# Mutating a nanobody against a low molecular weight protein-tyrosine-phosphatase

The target was a low molecular weight protein-tyrosine-phosphatase from Bacillota.

Target sequence: MTKILFVCHGNICRSPMAEFVMKDLVKKAGLESEFLIESAATSTEEIGNPVYPPARRKLAEHGIDCAGKTARQLRNEDYERYDLLIGMDRANLRNMHRICGGDFDGKLHLLMEFTDRPGDVA

Starting nanobody, numbered sequentially along the chain: QVQLVETGGGLVQPGGSLRLSCAASGFTLNGGLMGWARQVPGKGLEWVSYIIFGGPAYYQDSVKGRFTISRDNAKSTVYLQMNSLKPEDTAVYYCATVIPDIEGATVRESWGQGTQVTVSS

Modelled complex:
């Protein structure tokens, strides 16, 4: 089982979008039982709030249901619980390092690390 | 248009080795899921090995320690090194990708045409 945690500031938009798109990805691949995919926030501002309505509507347009998801905070123990912790921007990544107490096992990543590099396309 | 081309299948004796290659065109291998599934006679399609987000490789329990997935990003190619092959590994092996579009709230999947691996004495 592969365990992935997406992280953003509030956990109501970017990281829930990543969570539910990736859940749909593994479901379509027939791998739903092989993954644990969740998301969390670097802050407390939105704890307990549902996914931001425009993001929820966008997911629903593609048949992806995020009902029941509420924002939760990233905790230090999440570092050991997950195999990959992926931040949405550089501020997320800095805060993840702070909250997790470092990255001795190389689990903290930025989502951009998995996109095309501009110089590689030319 | 993502295109996936598998090569490297064939007939091999039990205990032998094969290396499967999957060349991808139309995108670079950097996000989502890419890996290998197989269709064993009399069984459904099953995932064998994959890499997601360039993270740790996953292996089905029946192939752990015998199969190794790797990738060469410069060639947009994923490999499956298959060692200590057994008759039960006989299957059509498919390369596949599942690519997320997070902002678009969707995924795109692509499958190769498959390559036959036969393990027989």

All structures and binding outcomes described here were computed, and none was measured in an experiment.

## Step 1: Glycine in place of Phe53

With glycine in place of Phe53 in CDR2, the nanobody ranked lower than the starting design. The phenyl ring had sat in a hydrophobic pocket formed by the target's strand residues Phe6 and Ile86 and helix residues Met22, Leu111 and Phe114. The variant could not be placed on the target with confidence, which suggested that removing the side chain had removed an anchor. The starting design remained the incumbent.

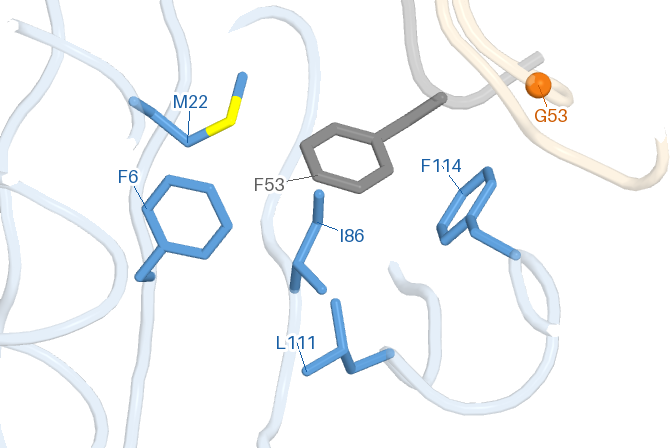
Glycine in place of Phe53, laid onto the earlier pose near target Phe6, Met22, Ile86, Leu111 and Phe114, with the old side chain in gray, the new residue in orange and the target's residues in blue. Only one of the repeated predictions is pictured each time, with dashes for its possible hydrogen bonds; the description keeps to bonds found in a majority of the models.

## Step 2: Histidine in place of Tyr58

Histidine in place of Tyr58, also in CDR2, ranked higher and was carried forward. The tyrosine had rested against the target's Glu34, whereas the smaller imidazole only grazed it. Histidine may have been easier to accommodate beside that carboxylate, but the contacts offered no clear reason for the gain.

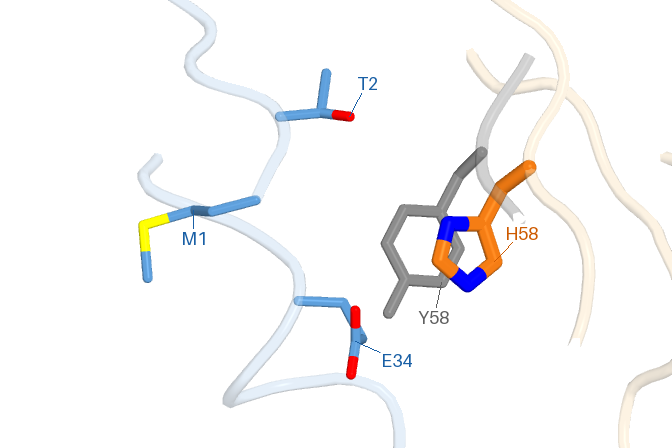
Histidine in place of Tyr58, with target Met1, Thr2 and Glu34.

## Step 3: Phenylalanine in place of Leu33

Putting phenylalanine in place of Leu33 in CDR1 gave a design that ranked lower than the incumbent, so leucine stayed. Leu33 had packed against the target's helical Leu25, but the ring found no stable partner. The binder's Ile52 and Phe53 both lost target Met22, and its Ala105 lost target His62, although Phe53 and Pro100 picked up target Leu84 and Leu111, respectively. The larger, stiffer side chain probably fitted poorly and disturbed the packing around it.

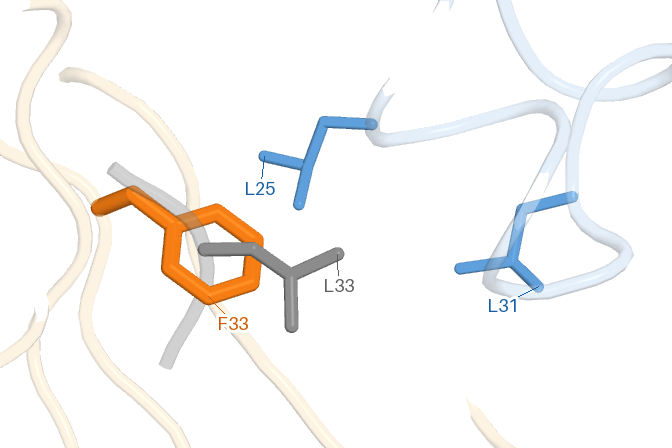
Phenylalanine in place of Leu33, with target Leu25 and Leu31.

## Step 4: Arginine in place of Ile102 and aspartate in place of Gly104

Two CDR3 mutations, arginine in place of Ile102 and aspartate in place of Gly104, together ranked far lower and were discarded. In the incumbent, Ile102 lay against the target's Met17, Ala18 and Leu111, while the backbone of Gly104 hydrogen-bonded to target His62. No reliable pose emerged for the variant. A charge on that nonpolar patch would likely be costly to bury, and aspartate could have strained a loop conformation that glycine allowed, but the two effects could not be separated.

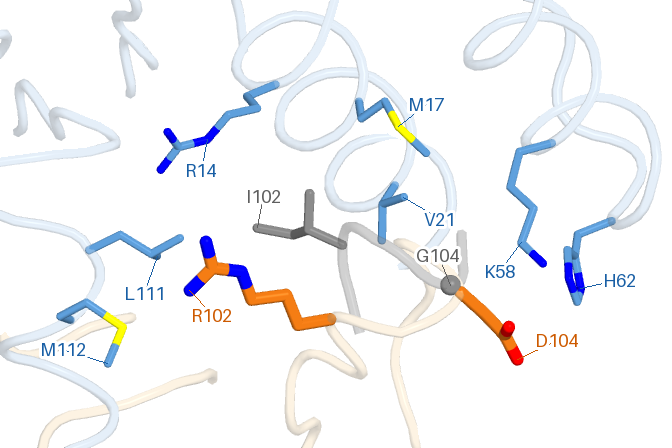
Arginine in place of Ile102 and aspartate in place of Gly104, superposed on the earlier pose, with target residues including Met17, Val21, His62 and Leu111.

## Step 5: Phenylalanine in place of Leu29

The ranking hardly moved with phenylalanine in place of Leu29 in CDR1, and the incumbent stood. Neither side chain made lasting contact with the target, so exchanging one hydrophobic group for another presumably mattered little to the interface.

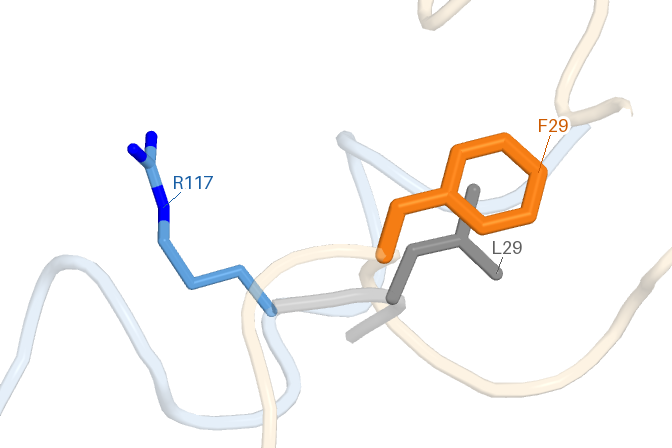
Phenylalanine in place of Leu29, with target Arg117.

## Step 6: Isoleucine in place of Phe53

A variant with isoleucine in place of Phe53 ranked far lower and was dropped. Where the CDR2 ring had spanned the target's Phe6, Met22, Ile86, Leu111 and Phe114, the isoleucine design had no trustworthy placement. Hydrophobicity alone was apparently not enough, perhaps because a shorter, beta-branched side chain could not reproduce the reach and flat face of the ring.

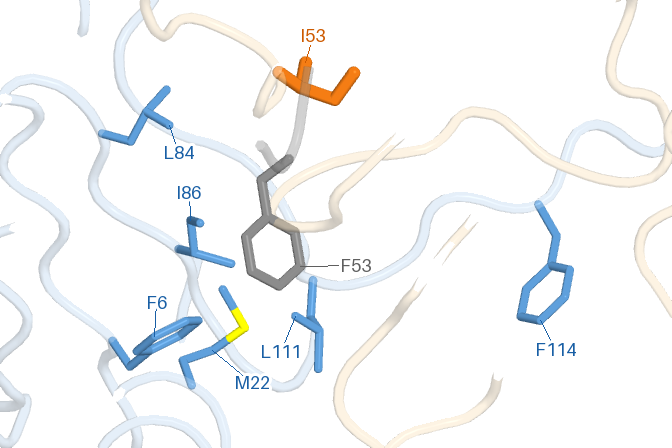
Isoleucine in place of Phe53, with target Phe6, Met22, Leu84, Ile86, Leu111 and Phe114.

## Step 7: Phenylalanine in place of Tyr50

Phenylalanine in place of Tyr50 in CDR2 ranked lower, and the tyrosine was kept. Tyr50 had touched both Leu31 and Phe35 of the target; without its hydroxyl, the ring held only Leu31, and the nanobody shifted. The binder's Gly26 and Thr28 formed main-chain hydrogen bonds with target Thr115 and Glu113, and its Phe27 met target Met112. Meanwhile the binder's Trp47, Ice52 and Phe53 came away from target Leu31, Met22 and Phe114, respectively. The new CDR1 contacts seemed a poor trade for that hydrophobic packing, though why the hydroxyl mattered was unclear.

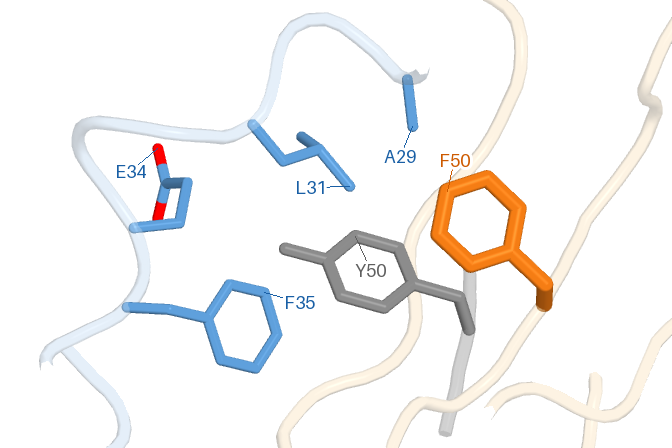
Phenylalanine in place of Tyr50, with target Ala29, Leu31, Glu34 and Phe35.

## Step 8: Leucine in place of Asn30

The design ranked lower with leucine in place of Asn30 in CDR1, leaving the incumbent unchanged. Asparagine had hydrogen-bonded to the backbone of target Glu113 and leaned on target Phe114. Leucine, similar in size but without the amide, merely packed against Glu113. Farther off, the binder's Leu33 and Ala105 lost target Leu25 and His62. Exposed target backbone probably suited a polar partner better.

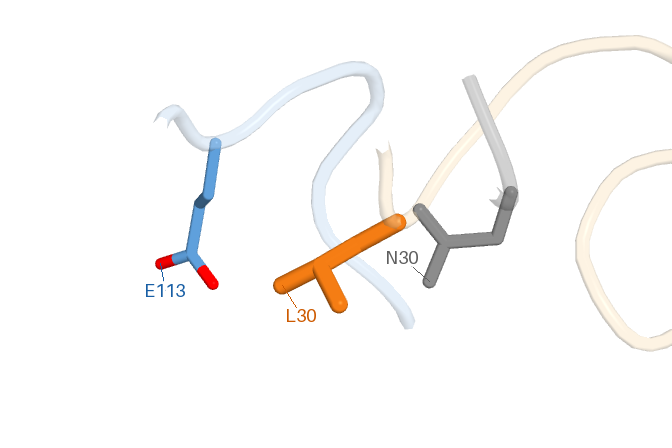
Leucine in place of Asn30 beside target Glu113, with the earlier binder laid onto the new pose.

## Step 9: Phenylalanine in place of Val98

With phenylalanine in place of Val98 in CDR3, the nanobody ranked far higher and became the incumbent. Valine had reached only the target's Leu25. The ring kept that contact and extended to Lys28 and Ala29, a turn farther along the same helix. Covering the alanine methyl and the aliphatic part of the lysine would bury more nonpolar surface, a plausible source of the large gain.

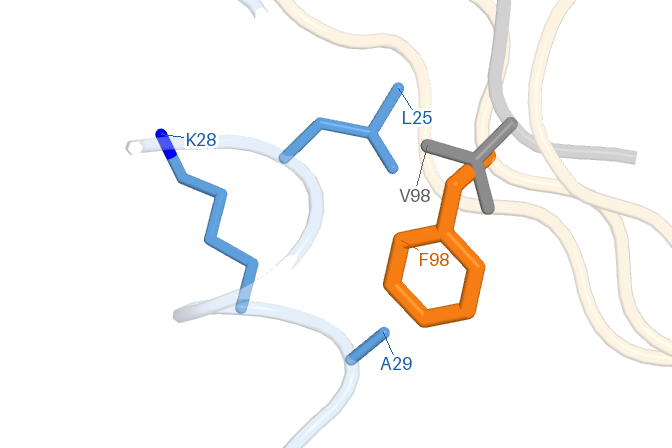
Phenylalanine in place of Val98, with target Leu25, Lys28 and Ala29.

## Step 10: Asparagine in place of Thr28

Asparagine in place of Thr28 in CDR1 ranked about level with the incumbent and did not displace it. Threonine had lain against Asp116 in a target loop, and the amide instead hydrogen-bonded to the backbone of neighboring Thr115. One peripheral interaction seemed to have replaced another of similar worth.

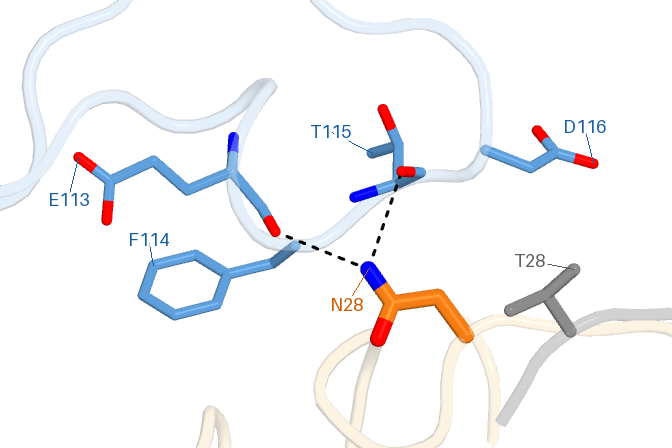
Asparagine in place of Thr28, with target Glu113, Phe114, Thr115 and Asp116.

## Step 11: Asparagine in place of Thr28 and valine in place of Gly54

Combining asparagine in place of Thr28 with valine in place of Gly54 in CDR2 produced a design that ranked higher, and both mutations were carried forward. Position 28 exchanged its contact with target Asp116 for a hydrogen bond to the backbone of target Glu113. Gly54 had only brushed the target's Phe114, whereas valine packed against both Phe114 and His109. The binder's Leu33 also gained target Leu31, and its Phe53 gained target Ile4 and Leu84, while a main-chain hydrogen bond between binder Gly31 and target Phe114 disappeared.

Since Asn28 alone had made little difference, the added nonpolar packing of Val54 was the likelier cause. Valine was never tried alone, however, and may have depended on its partner.

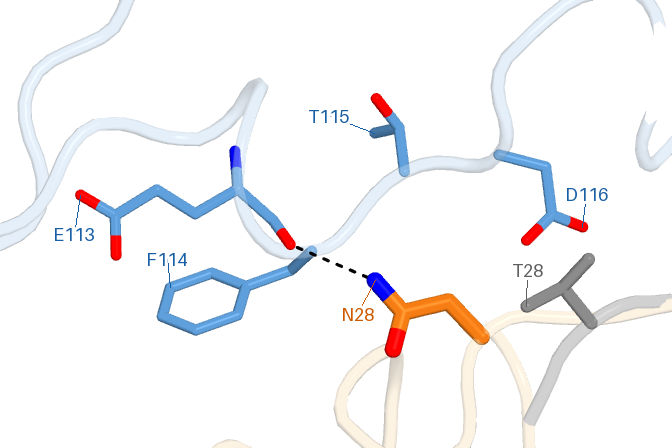
Asparagine in place of Thr28 in the double mutant, with target Glu113, Phe114, Thr115 and Asp116.

## Step 12: Valine in place of Phe53

Valine in place of Phe53 ranked far lower, so the ring stayed. By now it contacted the target's Ile4, Phe6, Met22, Leu84, Ile86 and Phe114, and valine managed only a glancing touch on Glu113. Its CDR2 neighbors rearranged, with Ile52 trading target Ile4 for Phe114 and Val54 picking up target Leu84 and Glu113. The binder's Asn28 lost its hydrogen bond, and its His58 lost contact with target Met1. As with glycine and isoleucine, a smaller residue appeared unable to fill the pocket.

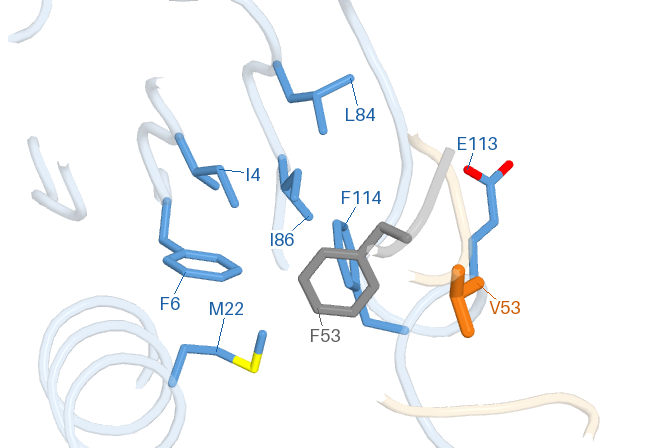
Valine in place of Phe53, with target Ile4, Phe6, Met22, Leu84, Ile86, Glu113 and Phe114.

## Step 13: Glutamate in place of Phe98 and valine in place of Thr106

The nanobody ranked lower with glutamate in place of Phe98 and valine in place of Thr106, and neither CDR3 mutation was retained. Glutamate still touched target Leu25 but gave up Lys28 and Ala29, forming no salt bridge with the lysine. Val106 sat against target His62 as threonine had. Elsewhere, the binder's His58 gained target Phe35 and its Ile52 lost target Ile4. Reduced coverage of the helix was the more obvious explanation, although neither mutation was isolated.

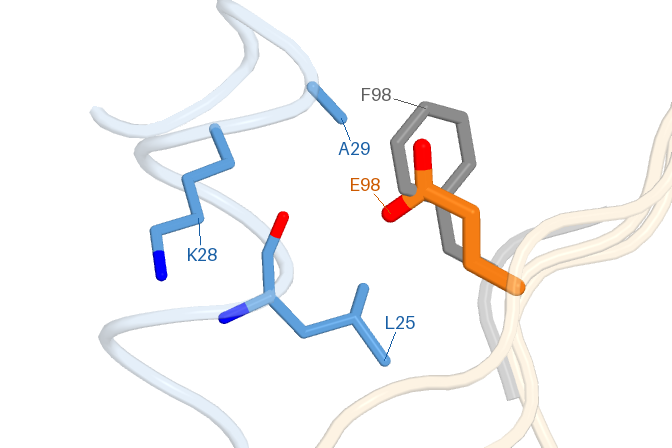
Glutamate in place of Phe98, with target Leu25, Lys28 and Ala29.

## Step 14: Tryptophan in place of both Leu33 and His58

Tryptophan in place of both Leu33 in CDR1 and His58 in CDR2 ranked far lower, and the incumbent held. Leu33 had nestled among the target's Leu25, Leu31 and Phe35; the indole added Val26 and Ala29 but lost Phe35. His58 had packed against target Met1 and hydrogen-bonded to Thr2, while Trp58 turned to target Glu34 for both packing and a hydrogen bond.

The binder's Gly31 regained its main-chain bond with target Phe114, but its Phe98 lost target Lys28 and Ala29, and its Pro100 lost target Leu25. Trp33 may have crowded CDR3 off the helix, though the change at position 58 could also have been responsible.

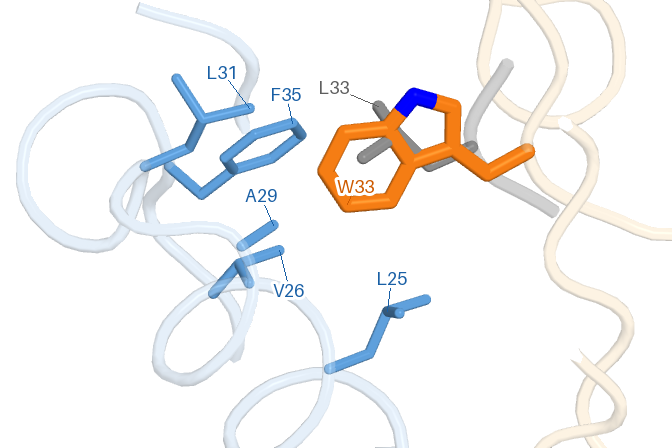
Tryptophan in place of Leu33, with target Leu25, Val26, Ala29, Leu31 and Phe35.

## Step 15: Serine in place of Gly26

Serine in place of Gly26 in CDR1 left the ranking essentially unchanged and was not adopted. Neither residue engaged the target consistently, so the added hydroxyl apparently had little to offer the interface.

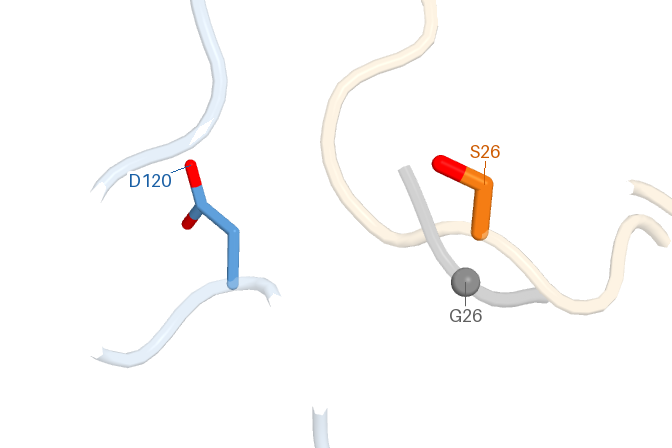
Serine in place of Gly26, with target Asp120.

## The design with Asn28, Val54, His58 and Phe98

The best design was the incumbent from step 11, which ranked far higher than the start and had a confidently predicted interface. It carried asparagine in place of Thr28, valine in place of Gly54, histidine in place of Tyr58 and phenylalanine in place of Val98.

Final sequence: QVQLVETGGGLVQPGGSLRLSCAASGFNLNGGLMGWARQVPGKGLEWVSYIIFVGPAHYQDSVKGRFTISRDNAKSTVYLQMNSLKPEDTAVYYCATFIPDIEGATVRESWGQGTQVTVSS

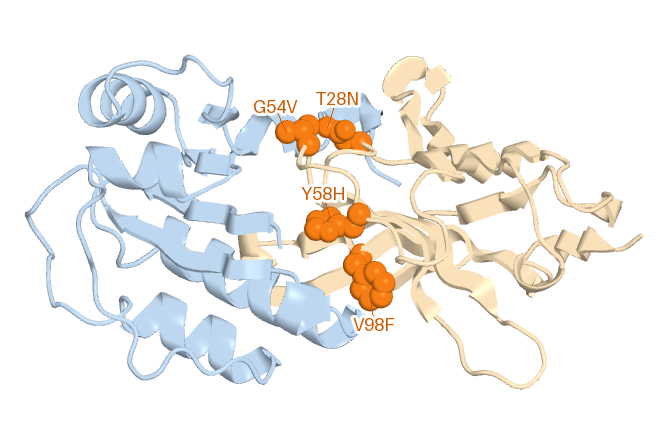
The whole final complex, with the target in pale blue, the nanobody in pale orange and the side chains that differ from the start as orange spheres.

## What this target wants from a binder

The predictions favored a largely hydrophobic interface built around phenylalanines at binder positions 53 and 98. Phe53 filled the pocket between the target's strands and helices, flanked by the aliphatic Ile52 and Val54, while Phe98 covered target Leu25, Lys28 and Ala29. The binder's Leu33, Trp47 and Tyr50 gathered around target Leu31, with leucine preferred over phenylalanine at 33 and tyrosine over phenylalanine at 50. In CDR3, nonpolar Ile102 covered the patch around target Met17, and Gly104 offered its backbone to target His62.

At the edges, the favored design used polar side chains: asparagines at 28 and 30 near target Glu113 and Phe114, and histidine at 58 near the target's N-terminus. The mutations tried at 26 and 29 made little difference.

The predictions argued most clearly against shrinking Phe53, and also against leucine at 30. Charges at 98, 102 and 104 and tryptophans at 33 and 58 were disfavored too, though only tested in paired mutations. Added bulk was favored where it reached more target surface while preserving the neighboring hydrophobic packing.